Designing a nanobody against Staphylococcus YtkD

A tyrosine on a beta strand, flanked by nonpolar side chains, marks this site on YtkD, a Staphylococcus nucleoside triphosphatase. All structures and outcomes here are computed predictions, untested by experiment.

Target sequence: MKFTDSHHQTVVLEFKNHHDEQNGEHVLALPIYNQNLVLTRHKDRGIEFPGGKREINESSQEAVQRELYEETGSTIDALYYIAQYEVQGQSHCFKKDVYVVFVDQIEDKTYYHETYGPILTKSLDTIKDDEKSYLLNDPAILACVERMKELGFYQS

Starting nanobody: QVQLVESGGGVVQPGRSLRLSCAASGSIFGIFTMGWYRQAPGKQRELVASIIILSSLANYADSVKGRFTISRDNSKNTMYLQMNSLKPEDTAVYYCYAFKRVPSPNISMRIDDYWGQGTQVTVSS

This is the structural model for those sequences.
């Protein structure tokens, strides 16, 4: 599937499963806890899904676990590799691995790094437009949320 | 590791019924959801119905609610899709699927998905 993002970049989305190589430079979590989506408030961008860049010698699964915990205090019960998408920028292309995460527990932390911690919602539609990060309106990310619903992992 | 085998597809007239079966075999411990997808020519694969194994809670696509019923026979590890009041728009290849929880290094659990080969359902006047 092909999309154009808010910066006019081509985005190529492929749905994945556990047989596929998980080789993205970035990760994104679609976390679910007690039938709620677990979002975070980024200090600069607004409300978005947790994610970030993979570190040196870190697997994608390790990266999503780390980013999710840092930004929301969430621990993982189970992980599903749902998609990979490639952002085709003018000077650099990068890939993002997308995981559905079944959250085990949400710990109350004193520090969430670049975020203000977790935000639970039953639906993205309840979030005010002026509070949404531009990433929360990204058509590739929204397609992954729809795929998650199609697979039966989440109902809004 | 998990094998899913569909059966019961065929050609039927509109308004008739079919019953699809999906037998699961192999390393089936840890399967927590089973269900059906379908794909019509030139269309995206779509969920038809799913069932949570432990609770028997079923979910349906809006297009099939009231016409289709998913069920399971625990003793045979077999899932069924009863398709009543079939319409031409129900024509598709129907795929059985299952989700299984497996231990994963470096994290608690991984969810793996398994898919059958598909069975053709054709509804034509």
């Amino acid at each position: 599937m092909k999309f154009t993002d808010s910066h006019h970049q081509t985005v190529v989305l492929e749905f994945k499963n556990h047989h596929d190589e998980q080789n993205g430079e970035h990760v994104l979590a679609l976390p679910i806890y007690n039938q709620n989506l677990v979002l975070t408030r980024h200090k600069d961008r607004g409300i978005e899904f947790p994610g970030g860049k993979r570190e040196i010698n870190e697997s994608s699964q390790e990266a999503v676990q780390r980013e999710l915990y840092e930004e929301t205090g969430s621990t993982i019960d189970a992980l599903y590799y749902i998609a990979q998408y490639e952002v085709q920028g003018q000077s650099h292309c990068f890939k993002k691995d997308v995981y559905v995460v079944f959250v085990d527990q949400i710990e109350d932390k004193t520090y969430y790094h670049e975020t203000y911690g977790p935000i639970l919602t039953k639906s993205l539609d309840t979030i005010k437009d002026d509070e949404k990060s531009y990433l929360l309106n990204d058509p590739a990310i929204l397609a992954c949320v729809e795929r998650m619903k199609e697979l039966g992992f989440y109902q809004s | 590791q998990v094998q899913l085998v569909e059966s019961g597809g065929g050609v039927v007239q509109p308004g008739r019924s079919l019953r699809l079966s999906c037998a699961a075999s192999g390393s089936i411990f840890g399967i927590f959801t089973m269900g059906w997808y379908r794909q019509a020519p030139g269309k995206q694969r779509e969920l038809v119905a799913s069932i949570i194994i432990l609770s028997s809670l079923a979910n349906y696509a809006d297009s099939v609610k009231g016409r289709f019923t998913i069920s399971r026979d625990n003793s045979k590890n077999t899932m069924y899709l009863q398709m009543n009041s079939l319409k031409p728009e129900d024509t598709a290849v129907y795929y059985c699927y299952a989700f299984k929880r497996v231990p994963s290094p470096n994290i608690s659990m991984r969810i793996d998905d398994y898919w059958g080969q598909g069975t053709q359902v054709t509804v034509s006047s």

Substitutions always belong to the binder. Each step modifies the working design, the best so far, and is judged against it.

Problem. In the CDR3 loop, Ile107 touches target Leu79 and Tyr114 grazes target His18. Ile111 rests on target Ala78, Tyr80 and Phe102, pairing backbones with Leu79. Could I107L, I111H and Y114N tighten the predicted hold?

Solution. No, the modelled hold is far looser, with no reliable pose. Histidine may be too polar for the patch beneath Ile111, though its effect is not isolated.

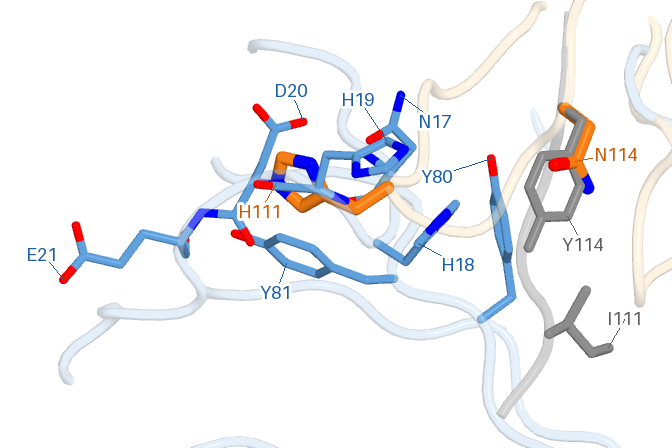
I111H and Y114N are overlaid on the earlier pose near target His18 and Tyr80, with old side chains gray, new ones orange and target residues blue. The close-ups each come from a single predicted structure, whose polar contacts are dashed; the discussion ignores those that don't recur across predictions.

Problem. Beside Ile111, binder Asp112 contacts target His18, and Asp113 contacts target Tyr80. Is the I111S, D112H and D113F variant a stronger predicted binder?

Solution. No, it is predicted to be far weaker, and its placement is uncertain. Small, polar serine plausibly leaves the nonpolar patch uncovered.

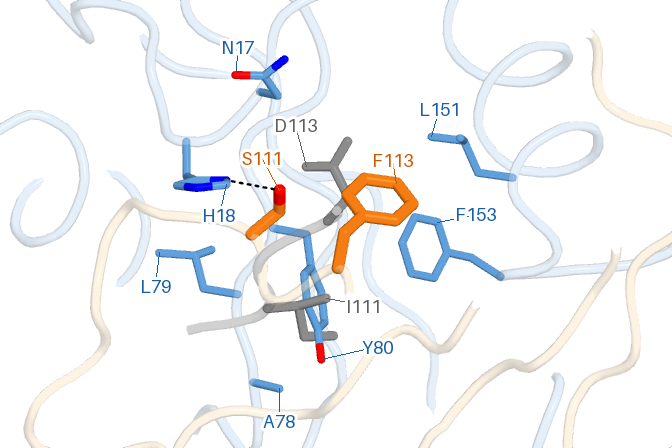
I111S and D113F appear with target Ala78 and Tyr80.

Problem. CDR3's Phe99 lies against target Tyr80, Leu151 and Phe153. Binder Pro105 has no steady contact, and Arg110 brushes target His18 and Leu79. Say whether F99W, P105T and R110K raise predicted binding.

Solution. They don't; predicted binding falls sharply, leaving no dependable pose. Tryptophan may be too bulky here.

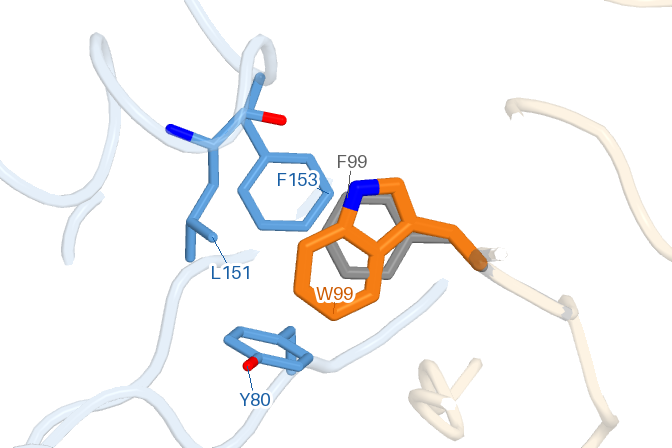
F99W is overlaid near target Tyr80, Leu151 and Phe153.

Problem. CDR2's Asn59 lacks a steady partner, while Ile111 covers the nonpolar patch. Could N59Q and I111F tighten the modelled hold?

Solution. No, the predicted hold is far looser, without a trustworthy pose. Phenylalanine is also nonpolar, suggesting that shape matters at binder position 111.

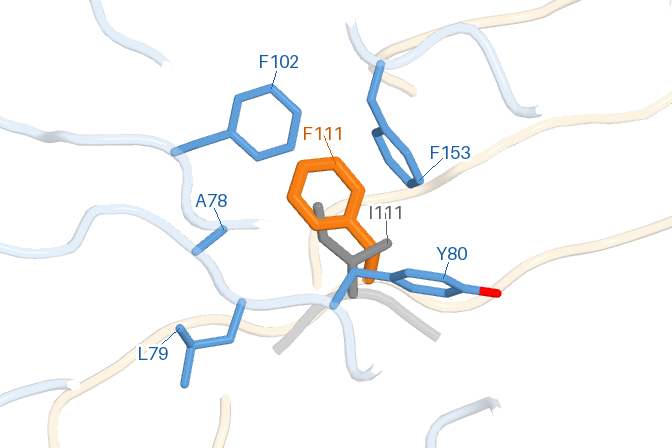
I111F appears with target Ala78, Tyr80 and Phe102.

Problem. CDR3's Arg101 forms a salt bridge with target Asp77, while binder Arg110 only skims the surface. Is the R101F and R110Q variant a stronger predicted binder?

Solution. No, it is computed to be far weaker. With no credible pose, contacts cannot show which substitution is responsible.

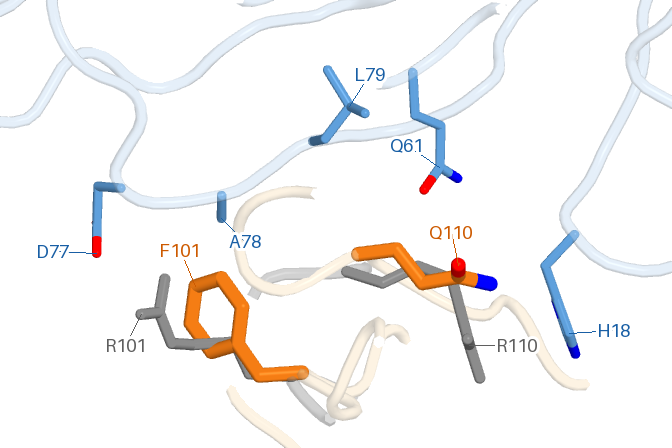
R101F and R110Q are overlaid near target Asp77 and Leu79.

Problem. Binder Ser108 grazes target Ile76 and Asp77, and binder Arg110 makes little contact. Between them, Met109 pairs backbones with target Asp77 and Leu79 and touches Ala78. Say whether S108K, M109Y and R110L raise predicted binding.

Solution. They do in the model, and all are carried forward. Lys108 forms a salt bridge with target Asp104, Tyr109 preserves the backbone pairing, and Leu110 settles against target Leu79. Charge pairing and nonpolar burial may both contribute.

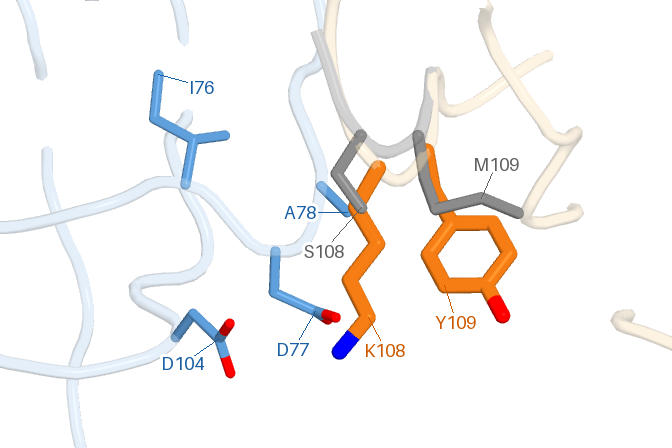
M109Y and S108K appear with target Asp77 and Asp104.

Problem. Binder Phe99 still meets target Tyr80, Leu151 and Phe153, while binder Asp112 now hydrogen-bonds to target His19. Could F99L and D112I tighten the predicted hold?

Solution. No, the modelled hold stays similar, so neither is kept. Leu99 touches only target Phe153, and Ile112 leans on target His18. Gains and losses may cancel.

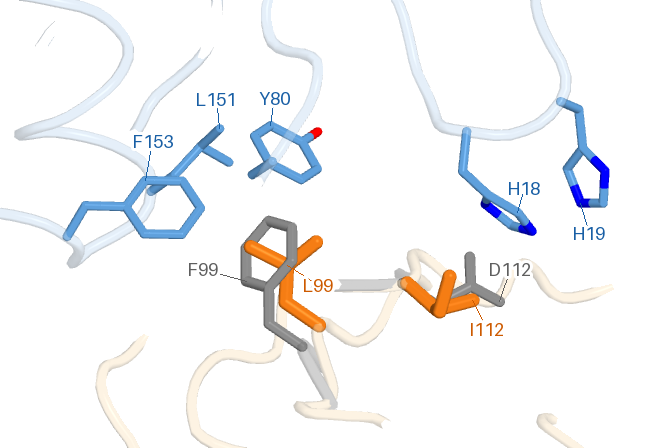
F99L and D112I appear with target His18 and Phe153.

Problem. CDR1's Thr33 skims target Leu151 and Gly152, and binder Asp112 retains its bond to target His19. Is the T33S and D112Y variant a stronger predicted binder?

Solution. Yes, it is predicted to be stronger and becomes the working design. Ser33 makes no steady contact, while Tyr112 lies against target His18. That ring contact may explain the gain, though the substitutions are not tested separately.

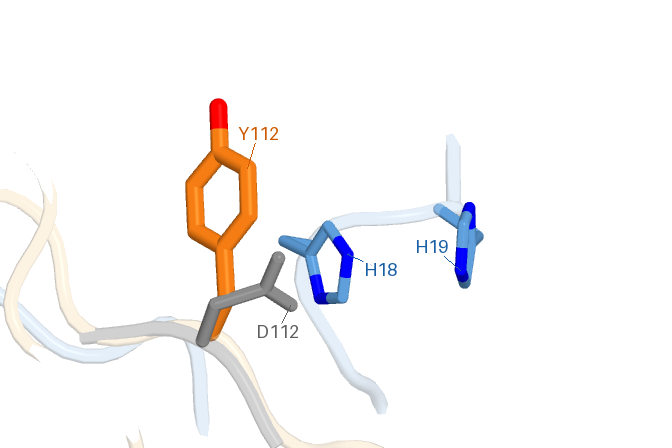
D112Y appears with target His18 and His19.

Problem. Binder Arg101 and Lys108 form salt bridges with target Asp77 and Asp104, respectively. Binder Asp113 hydrogen-bonds to target His18 and Tyr80. Say whether R101N, K108V and D113F raise predicted binding.

Solution. They don't; computed binding drops steeply, and no clear pose emerges. Removing several polar interactions together is a plausible cause.

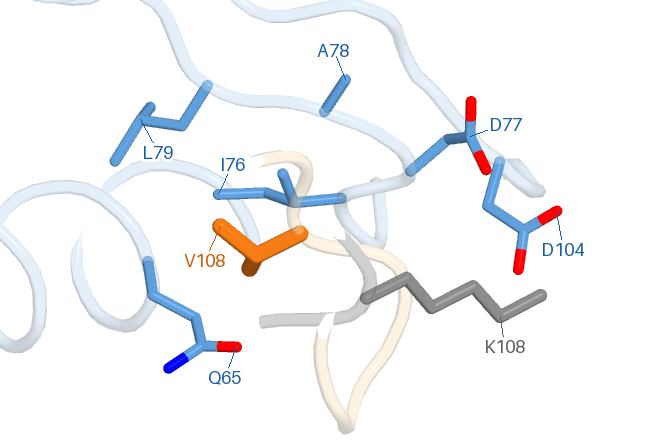
K108V is overlaid near target Asp77 and Asp104.

Problem. Binder Arg101, Leu110 and Tyr112 meet target Asp77, Leu79 and His18, respectively. Could R101Q, L110G and Y112L tighten the modelled hold?

Solution. No, the expected hold is far looser, with placement unresolved. Glycine removes a packing side chain and may make the paired strand too flexible.

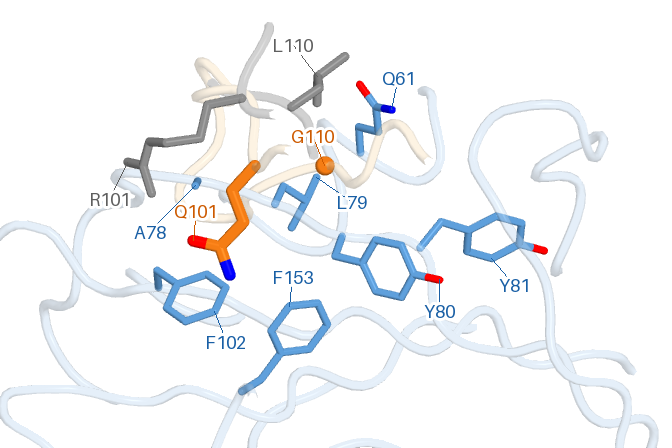
R101Q and L110G are overlaid near target Ala78 and Leu79.

Problem. Binder Phe99 sits against target Tyr80, Leu151 and Phe153, while binder Arg101 and Tyr112 engage target Asp77 and His18. Is the F99L, R101F and Y112I variant a stronger predicted binder?

Solution. Yes, it is modelled as stronger, and all three are kept. Leu99 touches target Tyr80 and Phe153, Phe101 covers target Ala78 and Phe102, and Ile112 stays on target His18. Binder Ser33 gains a hydrogen bond to the target's Leu151 backbone, while framework Tyr37 loses contacts. Nonpolar packing may repay the lost salt bridge. Since R101F fares badly alongside R110Q in the starting design, its surroundings probably matter.

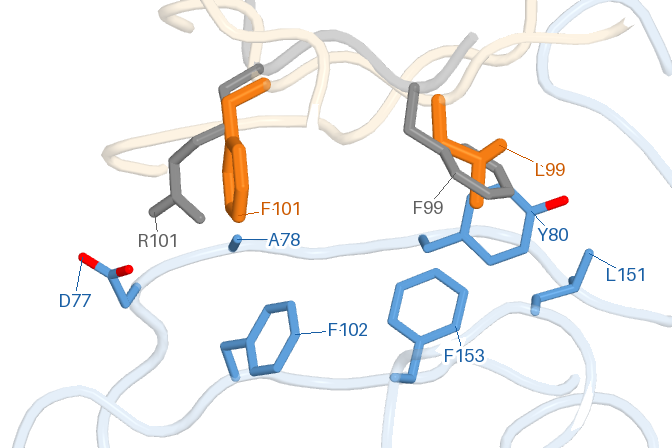
F99L and R101F appear with target Ala78, Tyr80 and Phe102.

Problem. Binder Asn59 brushes target Lys149 and Glu150, while binder Leu110 and Ile112 rest on target Leu79 and His18. Say whether N59D, L110Q and I112T raise predicted binding.

Solution. They don't; they lower it in the model. Asp59 grazes target Gln155, Thr112 still meets target His18, and Gln110 hydrogen-bonds to target Gln61. That bond may be a poor trade for leucine's packing.

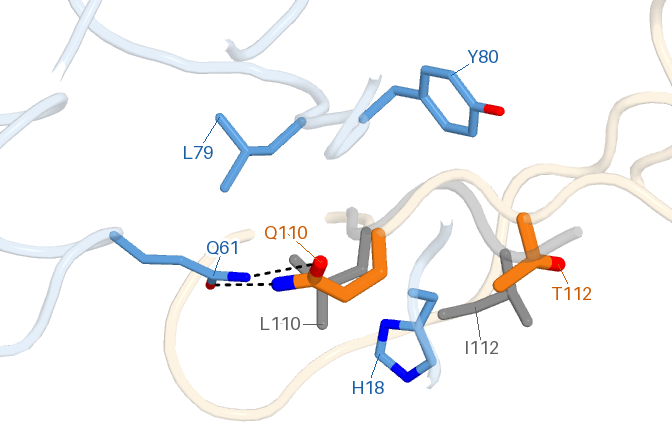
L110Q and I112T appear with target His18, Gln61 and Leu79.

Problem. CDR1's Phe32 contacts target Phe153, and CDR3's Tyr97 contacts target Leu151. Could F32L and Y97F tighten the predicted hold?

Solution. No, the computed hold stays similar, and the working design stands. Both new residues keep the same partners, suggesting that nonpolar contact suffices here.

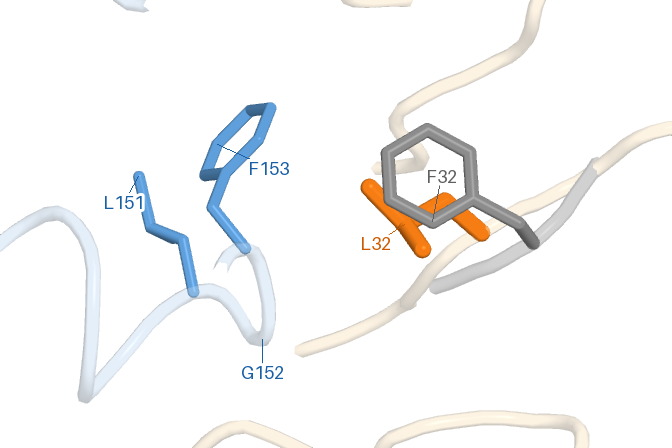
F32L appears with target Leu151, Gly152 and Phe153.

Problem. CDR2's Ser50 hydrogen-bonds to the target's Glu150 backbone. Binder Leu99 touches target Tyr80 and Phe153, and binder Leu110 touches target Leu79. Is the S50H, L99D and L110R variant a stronger predicted binder?

Solution. No, it is predicted to be far weaker and cannot be placed reliably. Burying aspartate's charge among aromatic rings is probably costly.

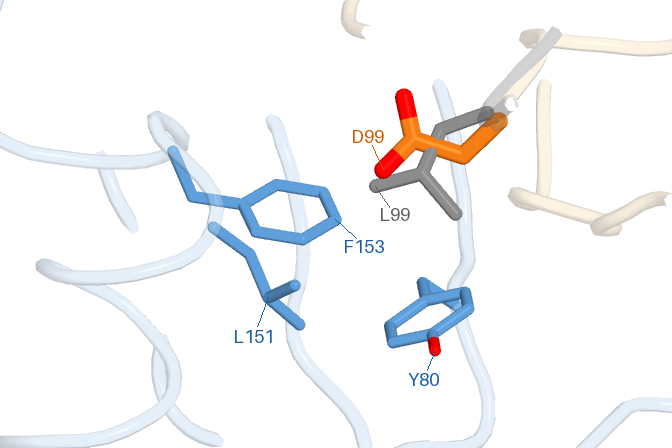
L99D is overlaid near target Tyr80 and Phe153.

Problem. Binder Ser33 bonds to the target's Leu151 backbone, Asn59 skims target Lys149 and Glu150, and Ile107 contacts target Gln65, Ile76 and Leu79. Say whether S33A, N59Y and I107L raise predicted binding.

Solution. They don't; predicted binding is flat, and none is kept. Ala33 loses the hydrogen bond, Tyr59 gains one to target Glu150, and Leu107 keeps the same partners. The exchanged bonds may offset each other.

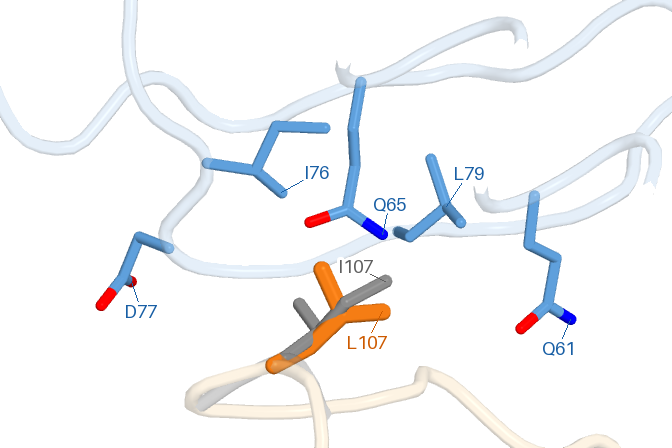
I107L appears with target Gln65, Ile76 and Leu79.

The best design comes from the F99L, R101F and Y112I step and is predicted to bind far better than the start. Overall it carries T33S, F99L, R101F, S108K, M109Y, R110L and D112I.

Final nanobody: QVQLVESGGGVVQPGRSLRLSCAASGSIFGIFSMGWYRQAPGKQRELVASIIILSSLANYADSVKGRFTISRDNSKNTMYLQMNSLKPEDTAVYYCYALKFVPSPNIKYLIIDYWGQGTQVTVSS

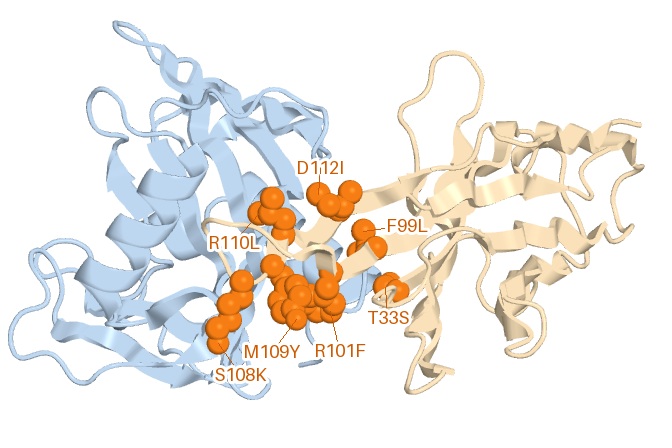
The final complex shows the target in pale blue, the binder in pale orange and changed side chains as orange spheres.

The predictions favor a CDR3 that pairs backbones with target Asp77 and Leu79 through binder positions 109 and 111. Around that pairing, they favor isoleucine at 111, leucine or phenylalanine at 99, and phenylalanine at 101 accompanied by leucine at 110, together covering target Ala78, Leu79, Tyr80, Phe102 and Phe153. At the edges, the favored binder has Lys108 facing target Asp104, isoleucine or tyrosine at 112 against target His18, and Asp113 retained. Although the evidence comes from combined substitutions, the predictions argue against replacing binder Ile111, putting charge or tryptophan at 99, glycine or polar residues at 110, or phenylalanine at 113.